# A nanobody on the strand edge and helices of PqqD

The binder covers a surface of coenzyme PQQ synthesis protein D (PqqD), from Insolitispirillum peregrinum, where an exposed β-strand runs beside helices. The strand offers backbone hydrogen bonds, and the helices present a mix of hydrophobic and polar side chains.

Target: MIEETDMISRNQTILSVDVHDETVLFSAKNGMYYNLSATSREIWARLADPIRVGSLYDDLTSFYGGERAVIATDAGAFLLHLQGLGVVEVTRGPVGSE

Starting nanobody: QVQLVESGGSLVQPGGSLRLSCAASGRTFSIKRVGWFRQAPGKEREFVAAINLRFDILNYADSAKGRFTLSRDNTKNTVYLQMNSLKPDDTAVYYCAASVDNGGQFSPDSADYWGQGTQVTVSS

Folding the sequences together gives this model.
């Protein structure tokens, strides 16, 4: 699962272009195009640079308002989906010691 | 359970257009993904296009991008595949498929429900 202490970033091989009110992703590896709109597009935009997952949830909560727990649940499911498509990468946060 | 019924398959000339429909009935609230696959004679069933109903993500195979457009009506019980600039290589049986989960790339192995198929023939 994706934890709030994890770092998330776009897979460097994914091309991303904005077309009107959508963002189109292309995965050469999969030979697939993905059109993102609305909230999916908004979350993707916030992944332009690597970000801590908890910070992403804080940003989304500030932007949309409402309950952070609900936002974290919904956004977390979306991030897991993106990871399953191979368009993002998740890196565990630093382990203490050493 | 869910039933999927395709319609709209026909014989068309190269360069022509065709619109396929997939009507879903039954317990459709459980469906997370709906899309189209196709199978040409002697080939394996291949992904064409799908929509993730939870995240509103449209997904197209490279062979379909730019020529085919997936859409749904406001009731979300019917999905359409508008096919333009049809080529003989598009000749196949087109299947509607649906899945109850959101994991990974939609594939024949991840589909929970299938329609009966509708024949599209692009021929001179």
């Amino acid at each position: 699962m994706i934890e709030e202490t994890d770092m998330i970033s776009r897979n460097q091989t994914i091309l991303s272009v904005d077309v009107h009110d959508e963002t189109v992703l292309f995965s050469a590896k999969n030979g697939m195009y993905y059109n993102l709109s609305a909230t999916s597009r908004e979350i993707w935009a916030r992944l332009a640079d690597p970000i801590r997952v908890g910070s992403l949830y804080d940003d989304l909560t500030s932007f949309y308002g409402g309950e952070r727990a609900v936002i974290a649940t919904d956004a977390g499911a979306f991030l897991l989906h993106l990871q399953g498509l191979g368009v993002v990468e998740v890196t565990r946060g630093p382990v203490g010691s050493e | 359970q869910v039933q999927l019924v395709e319609s709209g398959g026909s014989l068309v000339q190269p360069g022509g257009s065709l619109r396929l429909s997939c009507a879903a009935s039954g317990r459709t609230f459980s469906i997370k993904r709906v899309g189209w696959f196709r199978q040409a004679p002697g080939k394996e069933r291949e992904f064409v296009a799908a929509i993730n109903l939870r995240f509103d993500i449209l997904n197209y195979a490279d062979s379909a991008k730019g020529r085919f457009t997936l859409s749904r009506d406001n009731t979300k019980n019917t999905v359409y595949l508008q096919m333009n600039s049809l080529k003989p290589d598009d000749t196949a049986v087109y299947y509607c498929a649906a899945s109850v989960d959101n994991g990974g790339q939609f594939s024949p192995d991840s589909a929970d429900y299938w329609g009966q198929g509708t024949q599209v023939t692009v021929s001179s």

Numbering is sequential along each chain and follows no antibody scheme. The binder's CDR2 and adjoining framework pair with the target strand from Gly31 to Asn35. CDR2 also reaches the target helix bearing Asp74, Phe78 and His81, with CDR3 alongside. Every structure here, and every gain, loss or tie, is a computational estimate rather than a measurement.

Each trial mutates the running best, initially the starting nanobody, and is compared with it.

## CDR3 and CDR2 beside the helices

Trial 1 is Ser107Thr, at a CDR3 serine with no steady target contact. Predicted affinity decreases. Threonine makes no steady contact either, but binder Gln105 loses its packing against target Met32, so the added methyl may disturb the loop.

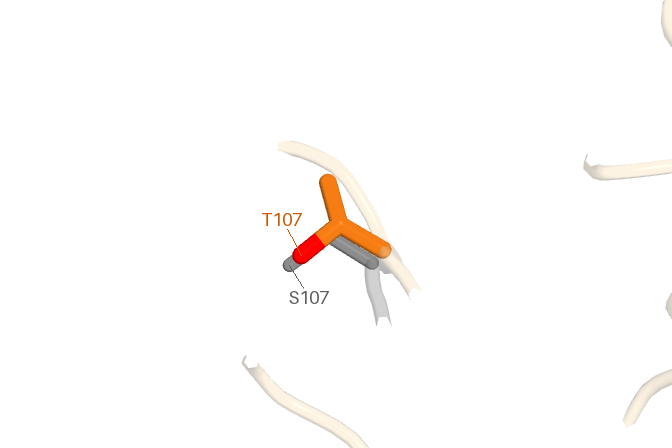
Ser107Thr, with no target residue near enough to draw; close-ups show old side chains in gray, new ones in orange and target residues in blue. These views use one predicted model apiece and draw its polar contacts as dashes; the text follows the consensus of the predictions, so the two can differ.

Trial 2 combines Ile57Ser + Gly104Val. Ile57, in CDR2, rests against target Tyr34, Leu36 and Phe78, while Gly104, in CDR3, grazes target His81, Gly84 and Leu85. Predicted affinity decreases sharply, and the model cannot place the binder reliably. Serine may leave the hydrophobic patch uncovered, or valine may crowd the helix.

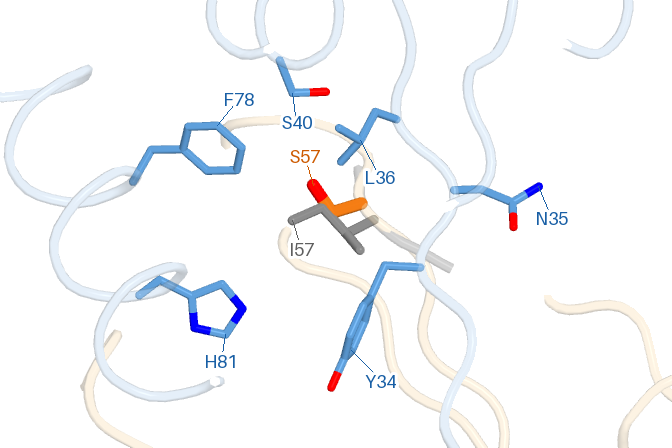
Ile57Ser near target Tyr34, Leu36 and Phe78.

In trial 3, Asn52Trp + Phe55Leu changes two CDR2 residues. Asn52 only brushes target His81. Phe55 lies against target Ala77, Phe78 and His81, and its backbone hydrogen-bonds to Ser40. By the model, this variant is far less likely to bind, and its position is uncertain. Tryptophan's bulk and the loss of a flat ring are both plausible causes.

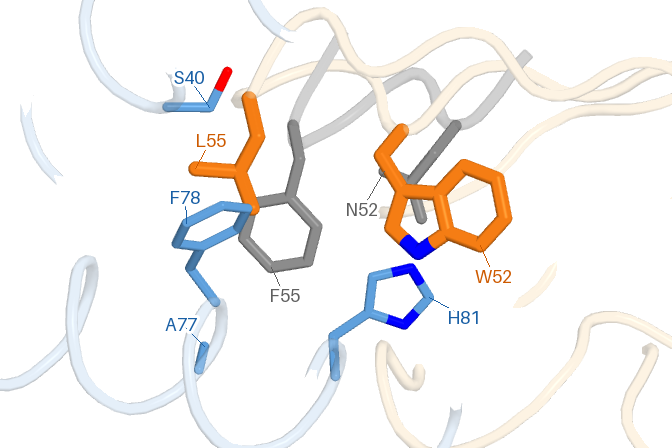
Asn52Trp + Phe55Leu near target Ser40, Ala77, Phe78 and His81.

Trial 4, Asn52Ser + Ile57Pro, alters the light touch on target His81 and the cover over the hydrophobic patch. A large decrease in predicted affinity follows, with no dependable pose. Proline may distort the backbone entering the paired strand, though serine could contribute.

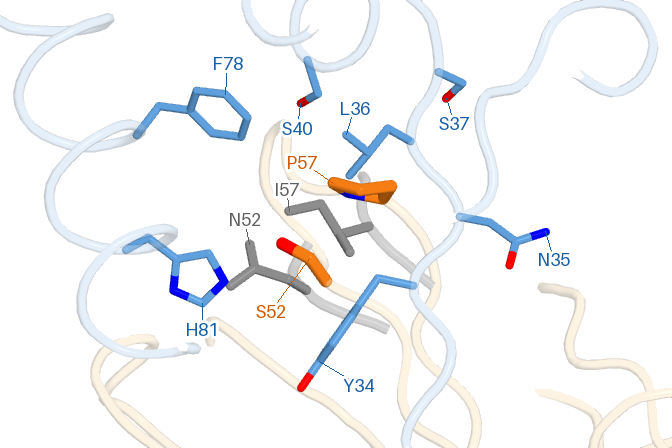
Asn52Ser + Ile57Pro, laid onto the earlier design's pose, near target Tyr34, Leu36, Phe78 and His81.

## The strand edge and its neighbours

Trial 5 makes Leu58Asn, where the CDR2 backbone hydrogen-bonds to the backbone of target Asn35. The binder becomes much less likely to bind, by the model, and has no settled placement. Asparagine has the same backbone groups but favors strands less than leucine does, which may undermine the pairing.

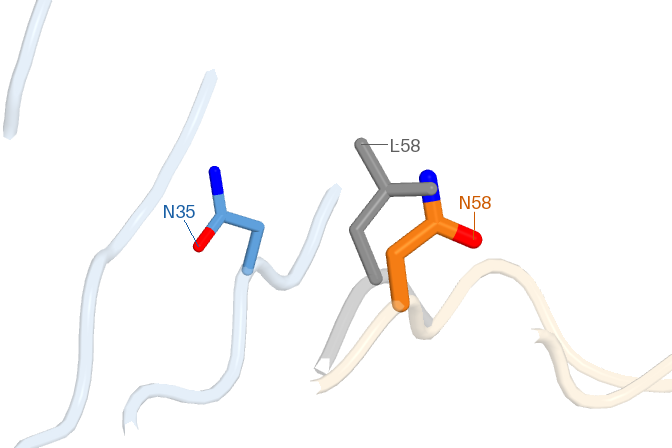
Leu58Asn beside target Asn35.

Trial 6 is Asp56Glu + Leu58Arg. Asp56, in CDR2, skims target Asn35 and Ser37, and Leu58 pairs with Asn35. Predicted affinity decreases steeply, leaving the binding geometry unclear. Position 58 may need a hydrophobic side chain, or the longer glutamate may unsettle the turn.

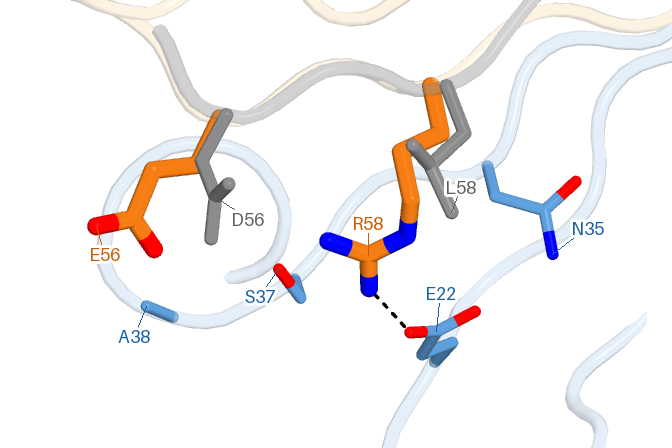
Asp56Glu + Leu58Arg near target Glu22, Asn35, Ser37 and Ala38.

Gln105Leu, in trial 7, replaces a CDR3 glutamine that leans on target Met32 and hydrogen-bonds to Tyr34. The result is a large decrease in predicted affinity. Leucine contacts target Asn30 instead. It has no amide to offer the tyrosine, which probably accounts for part of the loss.

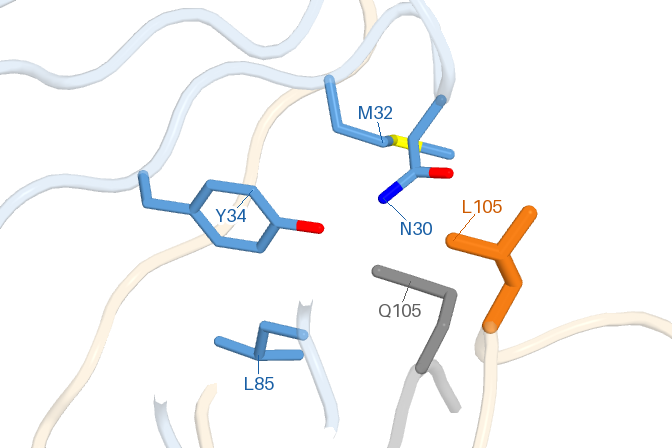
Gln105Leu among target Asn30, Met32, Tyr34 and Leu85.

Trial 8 introduces Asp56Pro at the residue that skims target Asn35 and Ser37. The model finds binding far less likely and gives no trustworthy pose. Such faint contacts do not explain this; proline's ring may forbid the backbone shape the turn needs.

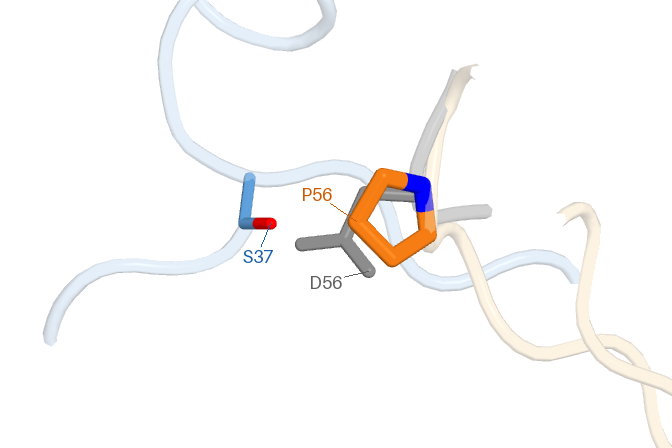
Asp56Pro, laid onto the earlier design's pose, near target Ser37.

Trial 9 pairs Ile57Thr + Gln105Pro, changing two residues that meet target Tyr34, one by packing and one by a hydrogen bond. Predicted affinity decreases greatly, and the arrangement of the complex is uncertain. Threonine brings a hydroxyl to a hydrophobic patch, while proline removes the amide and constrains CDR3. Either could be responsible.

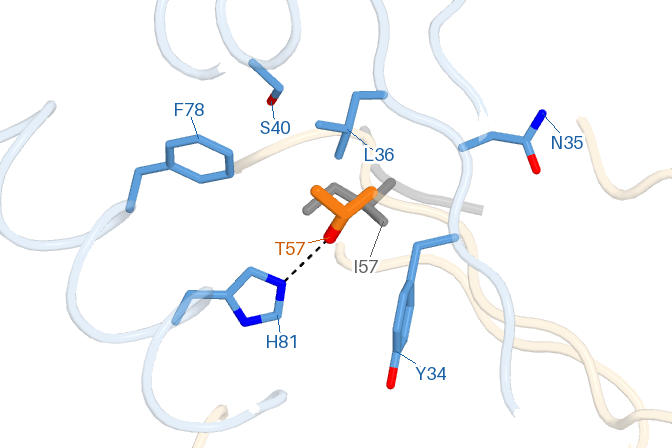
Ile57Thr near target Tyr34, Leu36 and Phe78.

Trial 10 is Asn59Trp + Gly104Trp. Asn59, in CDR2, hydrogen-bonds to the backbone of target Tyr33 and sits against Tyr34, while Gly104 lies close to the His81 helix. This design is much less likely to bind, by the model, which cannot settle on a placement. One or both indole rings probably lack room.

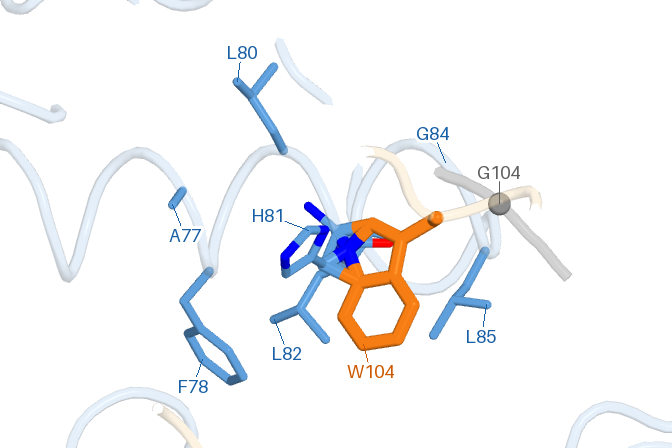
Gly104Trp near target His81, Gly84 and Leu85.

Trial 11 brings Arg54Asn + Leu58Val. Arg54, in CDR2, forms a salt bridge with target Asp74, and Leu58 pairs with Asn35. Again predicted affinity decreases sharply, without a reliable pose. Neutral asparagine cannot make the salt bridge. Valine suits strands, but its branch near the backbone may fit this position poorly.

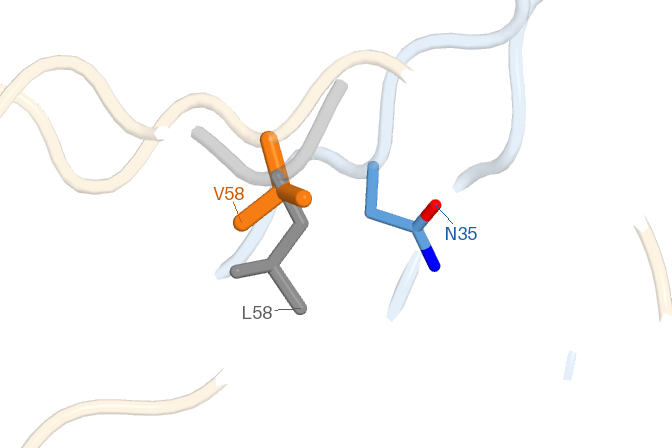
Leu58Val beside target Asn35.

## The hydrophobic patch around target Phe78

Trial 12, Arg54Tyr + Phe55Tyr, changes the partner of target Asp74 and the ring against Ala77, Phe78 and His81. Binding is far less likely, by the model, and the pose is doubtful. The missing positive charge could explain this, as could a hydroxyl crowding the helix.

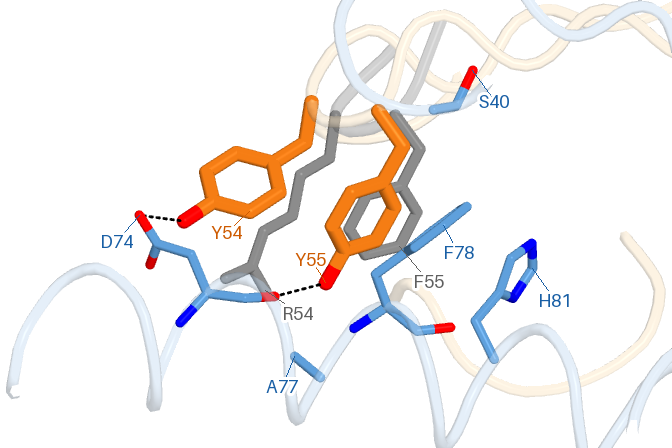
Arg54Tyr + Phe55Tyr near target Asp74, Ala77, Phe78 and His81.

Trial 13 makes Ile57Val at the residue covering target Tyr34, Leu36 and Phe78. Predicted affinity increases, and this variant becomes the running best. Valine keeps only the Leu36 contact, so extra packing is not the explanation. One carbon smaller but still hydrophobic and β-branched, it may let the loop sit more comfortably.

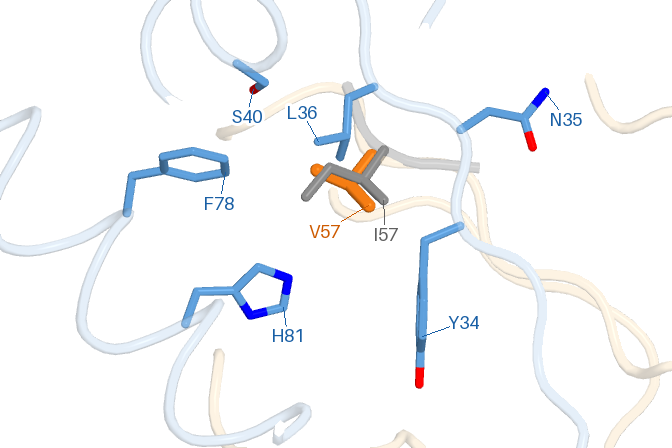
Ile57Val near target Tyr34, Leu36 and Phe78.

Trial 14 combines Phe55His + Asn59Thr. Phe55 has been lying against the target's Phe78 helix, and Asn59 meeting target Tyr33 and Tyr34. By the model, the variant is more likely to bind, so both mutations are carried forward.

His55 keeps the backbone bond to target Ser40 and the packing with Ala77 and Phe78, and adds hydrogen bonds to the side chain and backbone of Asp74. Thr59 gives up the bond to target Tyr33 and nestles against Met32 and Tyr34. Elsewhere, binder Asn52 gains a hydrogen bond to target His81, Arg54 reaches Ala77 and Val57 reaches Phe78, while Gln105 leaves Met32. A compact polar ring and a strand-favoring threonine both seem suitable, but their effects cannot be separated.

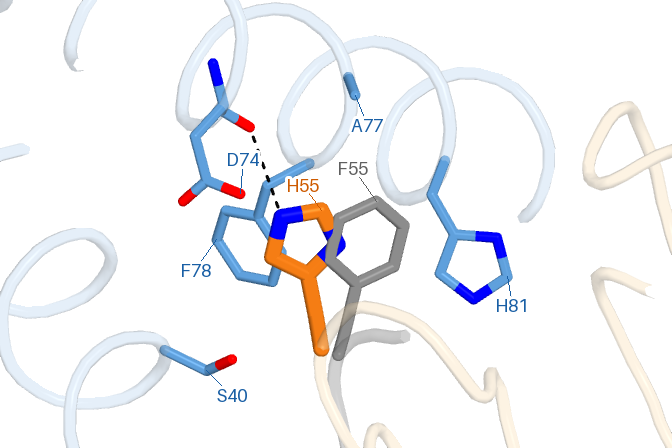
Phe55His near target Ser40, Asp74, Ala77, Phe78 and His81.

## Around target His81 and Asp74

In trial 15, Asn52Leu + Thr59Trp, the outgoing asparagine touches and hydrogen-bonds to target His81, and the threonine lies against Met32 and Tyr34. Predicted affinity decreases markedly, and no pose is convincing. Leucine cannot supply that hydrogen bond, and tryptophan may again be too large for position 59.

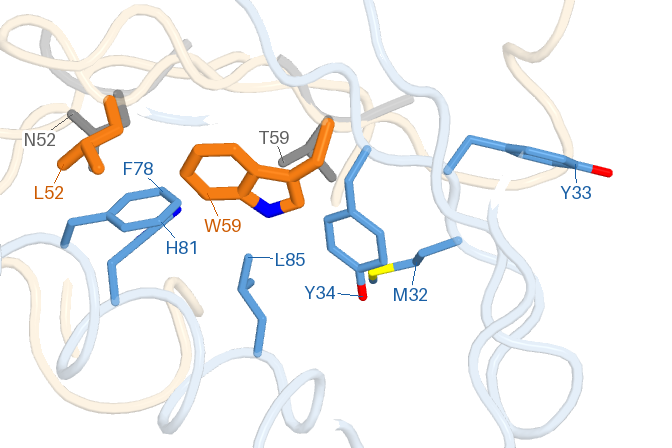
Asn52Leu + Thr59Trp near target Met32, Tyr34 and His81.

Trial 16 is Asp56Asn + Asn102Asp. Asp56 still skims target Asn35 and Ser37. Asn102, in CDR3, rests on target His81 and hydrogen-bonds to it through its own backbone. Predicted affinity increases, and the pair joins the running best. Both new residues keep the old contacts. Binder His55 gains packing with target His81 but loses its bonds to Asp74, and Arg54 leaves Ala77. These shifts do not clearly explain the gain, though moving a negative charge nearer His81 may help.

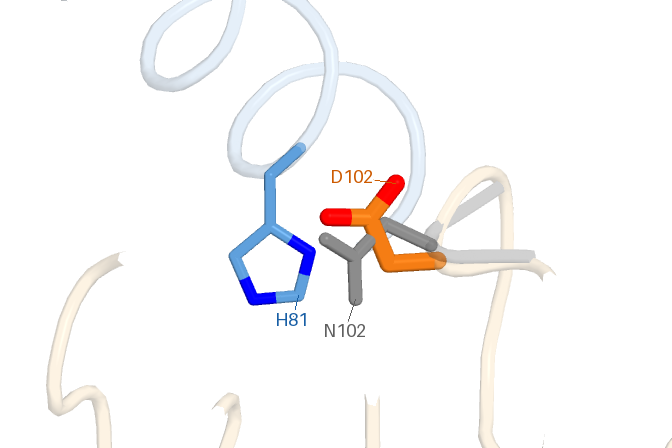
Asn102Asp beside target His81.

Trial 17, Asp102Asn + Gln105Arg, reverses one of those mutations beside target His81 and replaces a glutamine that now hydrogen-bonds to target Tyr34 and the Leu85 backbone, also touching Leu85. The model rates binding as much less likely. Asn102 keeps the His81 contacts, but Arg105 merely grazes target Gly84. Binder His55 trades target His81 for its Asp74 bonds, and Arg54 regains Ala77. Losing the glutamine's bonds probably matters, as trial 7 suggests, although the reversal may contribute.

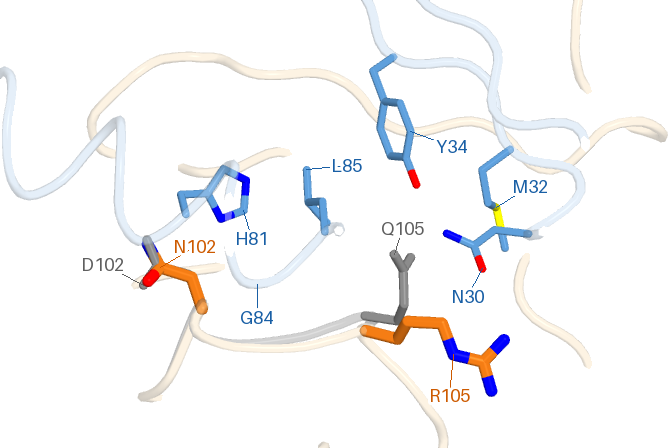
Asp102Asn + Gln105Arg near target Tyr34, His81, Gly84 and Leu85.

Trial 18 makes Arg54Ala + Gly104Asp, at the salt bridge to target Asp74 and the glycine skirting Gly84 and Leu85. There is a large decrease in predicted affinity. Ala54 has no steady target contact, and Asp104 adds charge while remaining at the margin. Binder Asn52 loses its bond to target His81, and Val57 parts from Phe78 and His81. The lost salt bridge may loosen CDR2, but the aspartate's effect is not isolated.

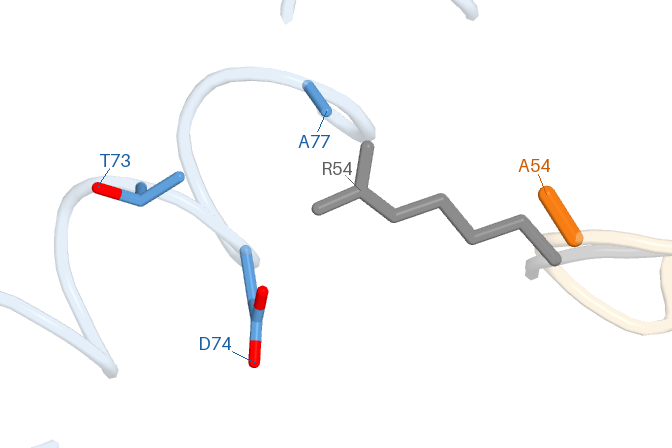
Arg54Ala near target Thr73, Asp74 and Ala77.

## What this target wants from a binder

The best design overall comes from trial 16 and carries Phe55His + Asp56Asn + Ile57Val + Asn59Thr + Asn102Asp. Its interface is modelled confidently, and it is predicted to be far more likely to bind than the start.

Final nanobody: QVQLVESGGSLVQPGGSLRLSCAASGRTFSIKRVGWFRQAPGKEREFVAAINLRHNVLTYADSAKGRFTLSRDNTKNTVYLQMNSLKPDDTAVYYCAASVDDGGQFSPDSADYWGQGTQVTVSS

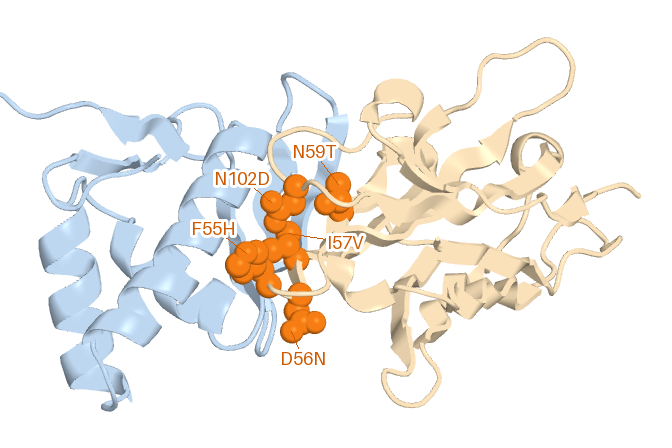
The final complex, with the target pale blue, the binder pale orange and side chains that differ from the start as orange spheres.

Along the strand, the predictions favor keeping the backbone pairing of binder Leu58, Tyr60 and Asp62 with target Asn35, Tyr33 and Gly31. Position 58 does best as leucine, and a compact Thr59 joins binder Phe47 against target Met32.

Toward the helices, they favor a positive Arg54 for target Asp74, a small ring such as His55 against Ala77 and Phe78, and a small hydrophobic Val57 over Leu36 and Phe78. Polar binder residues Asn52 and Asp102 flank target His81, and the amide of Gln105 links target Tyr34 and Leu85. Support for His55, Asn56, Thr59 and Asp102 comes only from paired mutations.

The predictions disfavor proline at binder position 56, asparagine at 58, leucine at 105 and, less strongly, threonine at 107. On paired evidence, they also argue against removing Arg54, putting polar residues or proline at 57, placing tryptophan at 52 or 59, and giving Gly104 a side chain.